# Nanobody replacements at the interface with SixA

The target was phosphohistidine phosphatase SixA from an unclassified Colwellia.

Target sequence: MRIFVMRHGQAQAMAPSDKGRELTAVGQGEAEIMAKKLVHQKEHFDAIFVSPYVRAQQTAKIVKNILATTTTLTTLEFITPEDSAQQMHNYIDVTFIDNAQANVLIVSHMPLVCYLVEEFTCGQHAPLFETASIAVIDYDISTAKGRLVSHTTPNSL

Starting nanobody sequence: QVQLVESGGGLVQAGGSLRLSCAASGNIHIILIMGWYRQTPGSQRELVATIAFTGGRFAGNTNYVDSVKGRFTISGDNAKNTVYLQMSSLKPEDTAVYYCNLFSEDPEETRVYLYWGQGTQVTVSS

Predicted complex (target, then binder):
Amino acid sequence: MRIFVMRHGQAQAMAPSDKGRELTAVGQGEAEIMAKKLVHQKEHFDAIFVSPYVRAQQTAKIVKNILATTTTLTTLEFITPEDSAQQMHNYIDVTFIDNAQANVLIVSHMPLVCYLVEEFTCGQHAPLFETASIAVIDYDISTAKGRLVSHTTPNSL
Amino acid sequence: QVQLVESGGGLVQAGGSLRLSCAASGNIHIILIMGWYRQTPGSQRELVATIAFTGGRFAGNTNYVDSVKGRFTISGDNAKNTVYLQMSSLKPEDTAVYYCNLFSEDPEETRVYLYWGQGTQVTVSS
Repeated sequence: MRIFVMRHGQAQAMAPSDKGRELTAVGQGEAEIMAKKLVHQKEHFDAIFVSPYVRAQQTAKIVKNILATTTTLTTLEFITPEDSAQQMHNYIDVTFIDNAQANVLIVSHMPLVCYLVEEFTCGQHAPLFETASIAVIDYDISTAKGRLVSHTTPNSL
Repeated sequence: QVQLVESGGGLVQAGGSLRLSCAASGNIHIILIMGWYRQTPGSQRELVATIAFTGGRFAGNTNYVDSVKGRFTISGDNAKNTVYLQMSSLKPEDTAVYYCNLFSEDPEETRVYLYWGQGTQVTVSS
């Protein structure tokens, strides 16, 4: 299966709550750039998982709209900034055991997105994410081992 | 609100057996996955075993950490919303606090929640 790990776009520095911080105009543009790259690559997702935080929800909605997909956004309450990557790894393994060819998008936060890549690659990679960056992992669910395929930012080719 | 209550922990000699139980109660909509984790002081919780809800039953896929394969068995009782961990051939390194967890889904199938129990101590004496 392929796992796409995406950090939300740039968010406002100040808000009444951290959970409610919204994307800036720059952050919206970053998400649009990355979504257009996914369209160009002809990517399709069987599932889109997103943090409950507003900035992650907004990022995922931009991606879904530009992909023009009917795939439902599923909110996971356990992929917030302070959550453990191990829980997400276990969720993926159990959920997709019978769909080992699935493509999935995960929209979350630093530092968790760094730890997600580390978790799925057996400690081989722990990249720092710029806002809206996407890491792609070729993940073999039968062996629980993954390989980092790419790590793309809004400013990269 | 959802509650997970673990039971069956205790002190046992190496080579012995224990059976842990985890009963889920409260406003549980759709059960997806239940599992067991363990933790020693100063370490992160580690996965022990999980069981998936397939076809409305705890008869789905199971998963185990390598260190417990062949010694531990996870099973479920659909009628009681309960999962069990049968632990055999226990070793001193199995000594930990054992936590039950639950992944549940809302009725609209748009949100997944994770709940934890309070834990039960398992101590394996040499």

Every structure and binding outcome described here was predicted by computation rather than measured.

## The CDR3 pairing with the target strand

Trial 1 made Thr110Gln and Arg111His in the nanobody's CDR3 (numbered sequentially along the chain). Thr110 had shared a backbone hydrogen bond with target Thr75, while Arg111 had touched Thr75 and formed a salt bridge with target Glu77. Predicted affinity increased greatly, and this variant became the incumbent, the design on which further replacements were made.

Gln110 kept the backbone bond and reached target Thr72, His111 stayed against Thr75 and hydrogen-bonded to Glu77, and binder Phe103 gained contact with target Gln87. Glutamine's longer reach may have helped, although neither replacement was tested alone.

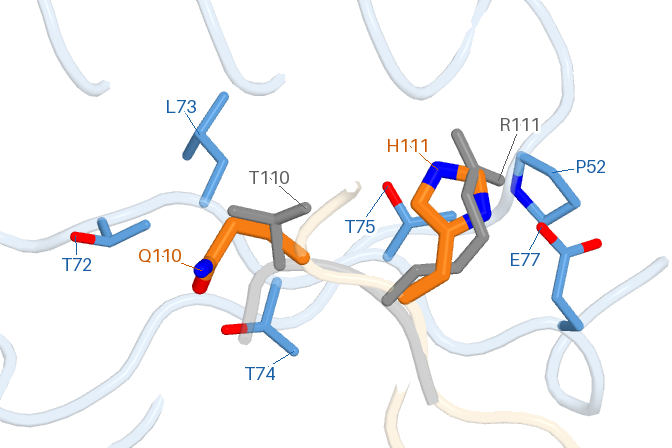
Thr110Gln and Arg111His, with old side chains in gray, new ones in orange and target residues, including Thr72, Thr75 and Glu77, in blue. Each close-up shows one of several predicted models, with close polar atoms joined by dashes; the discussion ignores those that don't recur across predictions.

## The target loop and neighboring helix

Trial 2 combined Phe103Trp and Tyr113Leu in CDR3. Phe103 had rested against the target's loop residue Phe78 and helix residues Gln87 and Tyr91, and Tyr113 against target Glu77. Predicted affinity was far lower than the incumbent's. The variant could not be placed reliably on the target, so crowding by the larger tryptophan remained only a possibility.

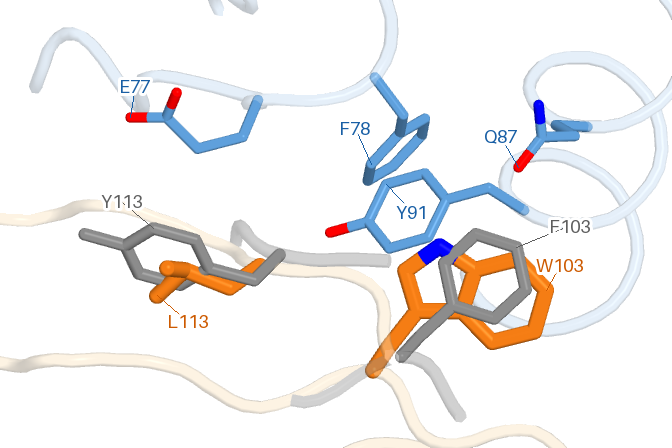
Phe103Trp and Tyr113Leu with target Glu77, Phe78, Gln87 and Tyr91.

In trial 3, Tyr113Leu accompanied Leu114Glu. Tyr113 had touched target Glu77, and Leu114 had lain against target Phe78 and Gln87. The pair was predicted to diminish binding sharply. No dependable complex emerged, perhaps because a carboxylate was ill suited to covering an aromatic ring beside an acidic residue.

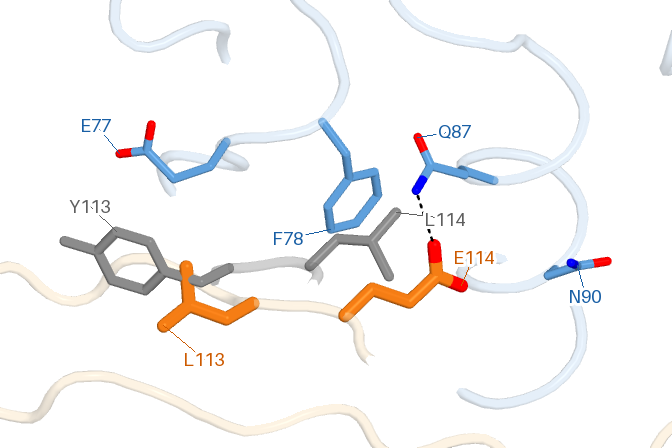
Leu114Glu and Tyr113Leu with target Glu77, Phe78 and Gln87.

Trial 4 introduced Ile33Lys in CDR1, where isoleucine had contacted target Tyr91 and Val94, and Tyr113Thr beside target Glu77. Predicted affinity decreased steeply. The binding geometry was uncertain, but lysine plausibly brought an unwelcome charge to a hydrophobic part of the helix.

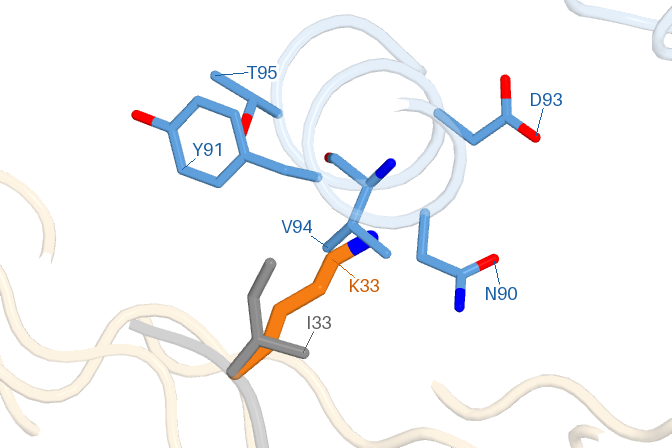
Ile33Lys, overlaid on the earlier pose, with target Tyr91, Asp93 and Val94.

Trial 5 tested Phe103Asp and Tyr113Pro, replacing one ring that had met target Phe78, Gln87 and Tyr91 and another that had met target Glu77. These replacements were expected to reduce affinity severely, and they yielded no trustworthy model. Aspartate was probably costly to bury among aromatic rings, and proline may have distorted the adjacent backbone pairing.

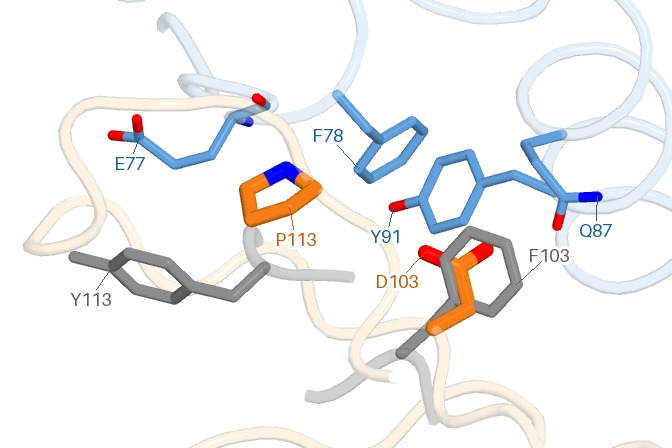
Phe103Asp and Tyr113Pro, overlaid on the earlier pose, with target Glu77, Phe78 and Tyr91.

Trial 6 paired Ile30Thr with Phe103Tyr. Ile30, in CDR1, had made no persistent target contact, whereas Phe103 had touched target Phe78, Gln87 and Tyr91. Predicted affinity was higher, and both replacements entered the incumbent.

Tyr103 retained the packing against Phe78 and Tyr91 and added hydrogen bonds to target Gln87, including its backbone, and to target Asn90. Thr30 remained unengaged. A ring with a polar tip seemed to match this mixed aromatic and polar surface, although the trial did not separate its effect from that of Thr30.

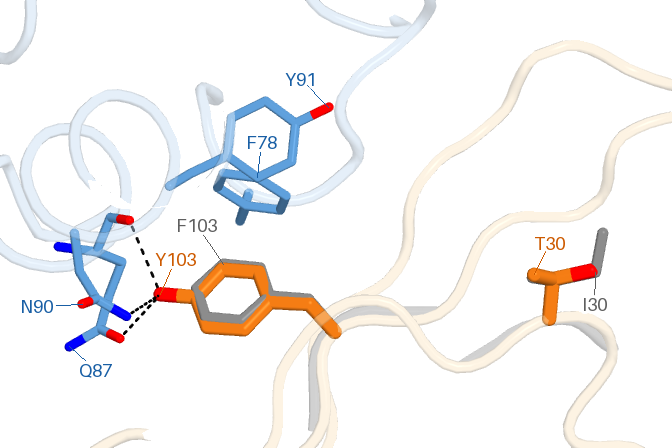
Phe103Tyr and Ile30Thr with target Phe78, Gln87, Asn90 and Tyr91.

## The aromatic patch and its borders

Trial 7 made Tyr103Ser, Val112Ile and Leu114Tyr. Tyr103 had linked the target's loop and helix, and Leu114 had contacted target Phe78 and Gln87. Val112 had paired its backbone with target Thr75 and Glu77 while nestling against target Leu76 and Phe78. A large decrease in predicted affinity followed, with no reliable placement of the nanobody. Serine presumably left the aromatic patch uncovered, and the two enlarged side chains may have fitted poorly.

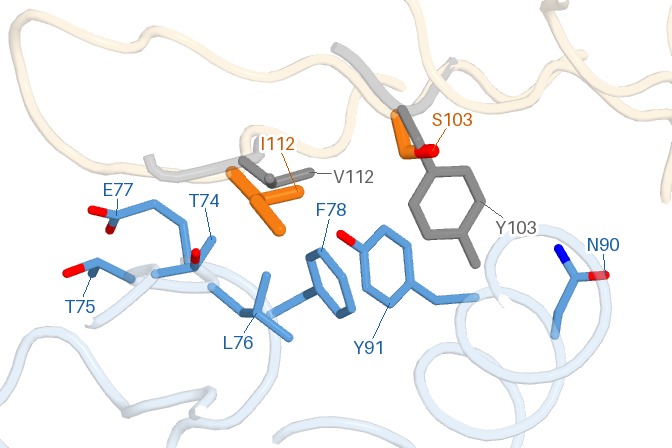
Val112Ile and Tyr103Ser, overlaid on the earlier pose, with target Leu76, Phe78 and Tyr91.

Trial 8 brought together Ile33Arg, Tyr103Phe and His111Arg. On the target, Ile33 had touched Tyr91 and Val94, Tyr103 had hydrogen-bonded to Gln87 and Asn90 from the aromatic patch, and His111 had engaged Thr75 and Glu77. Predicted affinity was much lower.

Arg111 regained its salt bridge, but Arg33 kept only Val94, and Phe103 packed without hydrogen bonds. Binder Asn61, Gln110 and Trp116 also lost contact with target Ile97, Thr72 and Gln87, respectively, although binder Tyr37 gained packing against target Asn90. A charge at position 33 and the missing hydroxyl were both plausible causes.

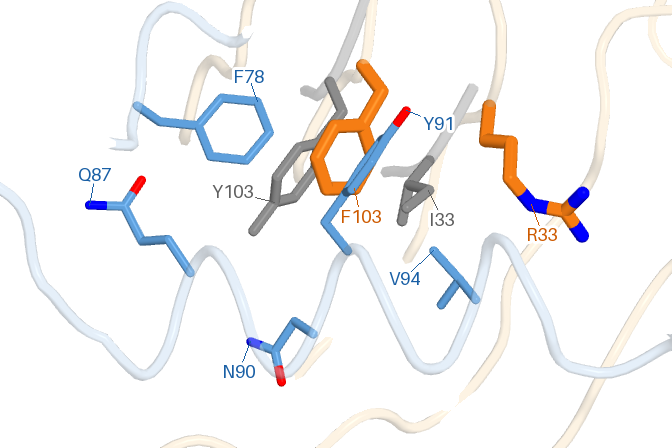
Tyr103Phe and Ile33Arg with target Phe78, Gln87, Tyr91 and Val94.

Trial 9 comprised Asn101Leu, Tyr103Asn and Val112Tyr, all in CDR3. Asn101 had only grazed target Gln87, Tyr103 had covered target Phe78 and Tyr91, and Val112 had sat against target Leu76 and Phe78. The combination was predicted to diminish binding greatly. Its contacts could not be assigned with confidence, but tyrosine may have been too bulky for the valine site and asparagine too small to stand in for a ring.

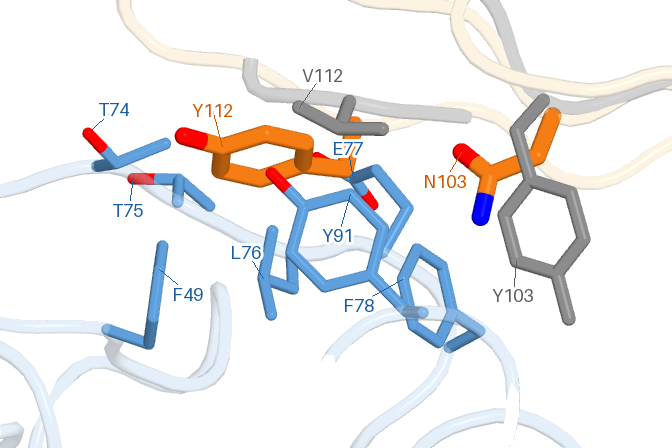
Val112Tyr and Tyr103Asn, overlaid on the earlier pose, with target Phe49, Leu76, Phe78 and Tyr91.

In trial 10, the replacements were Tyr103Arg, His111Ala and Tyr113Trp. Tyr103 had occupied the aromatic patch, His111 had hydrogen-bonded to target Glu77, and Tyr113 had leaned on the same glutamate. Predicted affinity decreased sharply, and the bound arrangement was left unresolved. Burying arginine while disturbing the contacts around Glu77 could have been responsible.

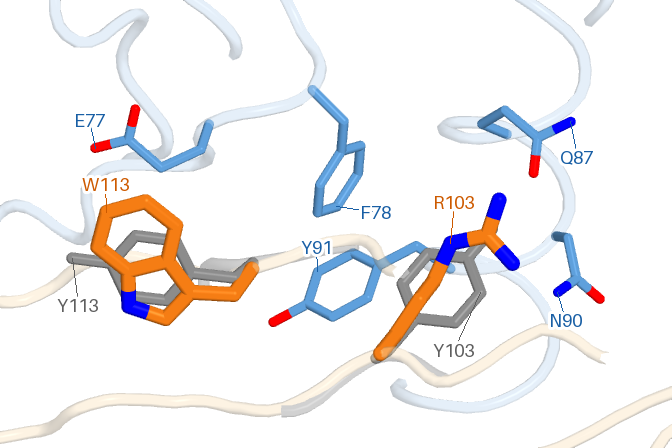
Tyr103Arg and Tyr113Trp, overlaid on the earlier pose, with target Glu77, Phe78 and Tyr91.

## CDR3 around target Glu77 and Gln87

Trial 11 introduced Ser104Glu, Asp106Asn and His111Arg. Ser104 and Asp106 had lacked stable target contacts, while His111 had touched target Thr75 and hydrogen-bonded to target Glu77. The set was predicted to boost binding and was carried forward into the incumbent.

Arg111 lay against both target residues and formed a salt bridge with Glu77, whereas Glu104 and Asn106 made no lasting contact. Binder Val112 gained target Tyr91, but binder Asn61 lost target Ile97 and binder Tyr103 lost its bond to target Asn90. Charge pairing may have contributed. However, arginine had been removed in the favorable trial 1 and restored in the unfavorable trial 8, so the salt bridge alone did not explain the outcomes.

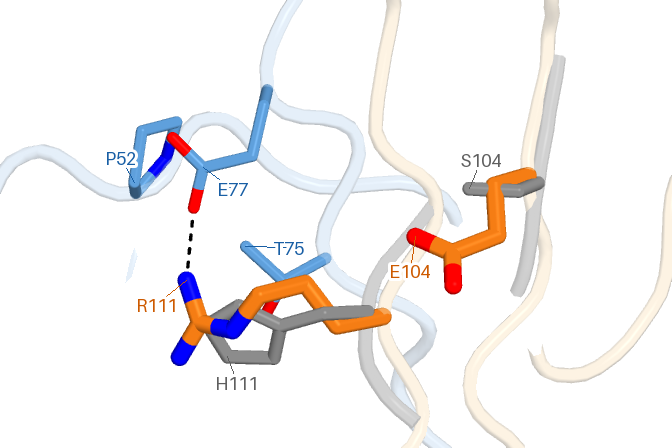
His111Arg and Ser104Glu with target Pro52, Thr75 and Glu77.

Trial 12 tested Tyr103Phe, Tyr113Ile and Leu114Val. On the target, Tyr103 had covered the aromatic patch and hydrogen-bonded to Gln87, Tyr113 had touched Glu77, and Leu114 had met Phe78 and Gln87. Predicted affinity was far lower.

Phe103 still met Phe78 and Tyr91, Ile113 met Glu77, and Val114 met Phe78. Target Gln87, however, lost its contacts with binder positions 103 and 114 and its hydrogen bonds with binder Tyr37 and Asn101. This suggested that even conservative trimming could undo a polar network that hydrophobic packing did not replace.

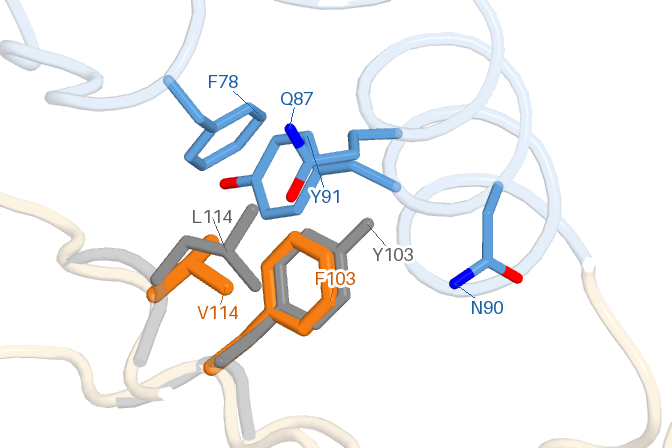
Tyr103Phe and Leu114Val with target Phe78, Gln87 and Tyr91.

Trial 13 combined Tyr103Glu, at the site facing target Phe78, Gln87 and Tyr91, with Arg111Pro, at the salt bridge to target Glu77. Together they were expected to reduce affinity greatly. No credible binding mode was found. Glutamate probably suited the aromatic patch poorly, and proline, besides removing the charge, may have bent the paired backbone.

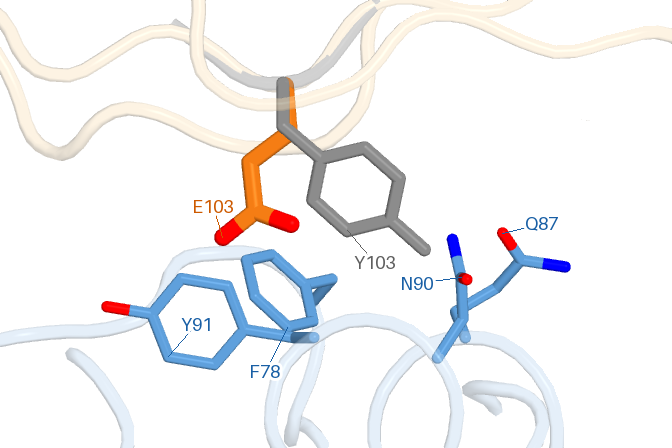
Tyr103Glu, overlaid on the earlier pose, with target Phe78, Gln87 and Tyr91.

Trial 14 made Tyr103Asn and Tyr113Arg. The first tyrosine had engaged target Phe78, Gln87 and Tyr91, and the second target Glu77. Predicted affinity decreased by a wide margin. Asn103 only brushed Phe78, and Arg113 rested on Glu77 without forming a salt bridge. A polar group at position 103 apparently achieved little without a ring to fill the site and carry it to the helix.

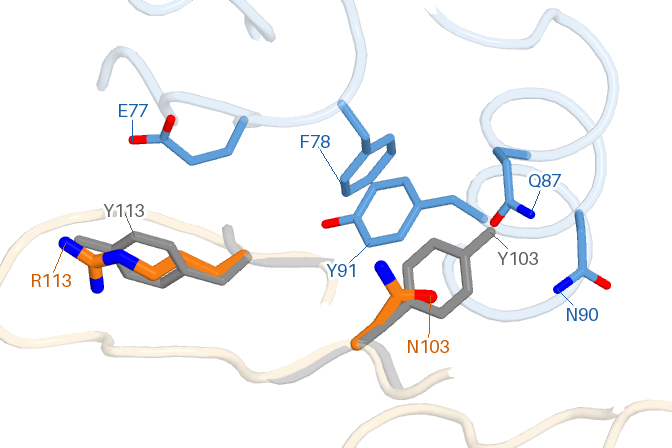
Tyr103Asn and Tyr113Arg with target Glu77, Phe78, Gln87 and Tyr91.

Trial 15 paired Val112Gln with Tyr113Lys. Val112 had bonded to the target backbone and contacted target Leu76, Phe78 and Tyr91, while Tyr113 had touched target Glu77. The variant had much lower predicted affinity and no well-defined position on the target. Glutamine likely mismatched the hydrophobic site, and any attraction between lysine and Glu77 seemed insufficient to compensate.

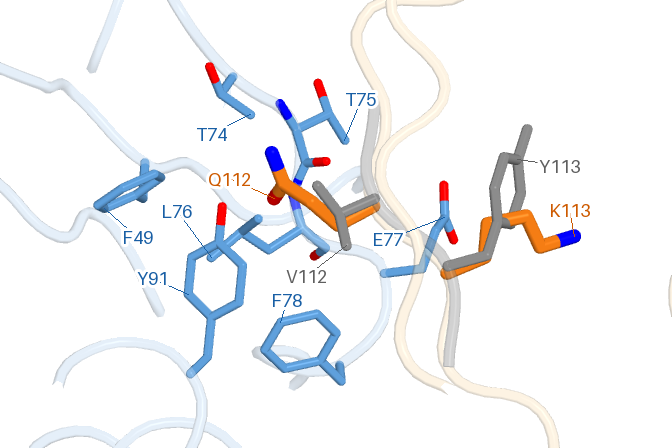
Val112Gln and Tyr113Lys, overlaid on the earlier pose, with target Leu76, Glu77, Phe78 and Tyr91.

## The interface as a whole

The best design was the incumbent from trial 11, carrying Ile30Thr, Phe103Tyr, Ser104Glu, Asp106Asn and Thr110Gln, with position 111 returned to arginine. Its interface was modelled with confidence, and its predicted affinity was far higher than that of the starting nanobody.

Final sequence: QVQLVESGGGLVQAGGSLRLSCAASGNIHTILIMGWYRQTPGSQRELVATIAFTGGRFAGNTNYVDSVKGRFTISGDNAKNTVYLQMSSLKPEDTAVYYCNLYEENPEEQRVYLYWGQGTQVTVSS

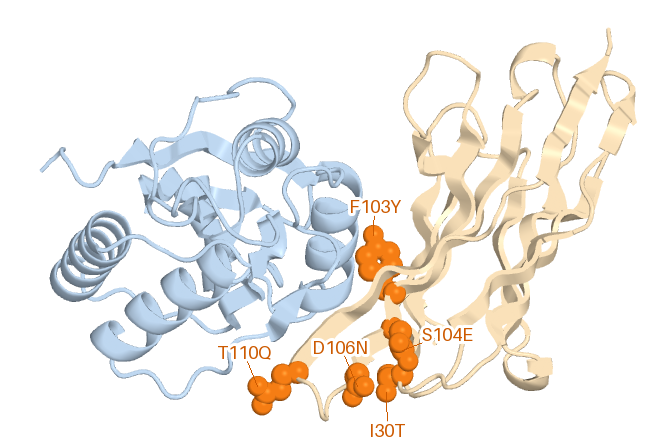
The final complex, with the target in pale blue, the binder in pale orange and side chains that differ from the start as orange spheres.

The predictions favored a binder whose residues 110 and 112 paired with the target backbone at Thr75 and Glu77. Along this segment they favored glutamine at 110 to reach target Thr72, arginine or histidine at 111 to engage Glu77, and a compact, hydrophobic valine at 112. At position 103 they preferred tyrosine, which joined packing on target Phe78 and Tyr91 with hydrogen bonding to target Gln87. Binder Tyr37, Asn101, Leu114 and Trp116 also surrounded Gln87, while hydrophobic Ile33 covered target Val94.

The predictions disfavored variants with charge at binder positions 33, 103 or 114, small polar residues or tryptophan at 103, larger residues at 112, or proline at 111 or 113. Every variant lacking Tyr113 or Leu114 also had much lower predicted affinity. Because replacements always came in groups, each of these single-position preferences remained an inference.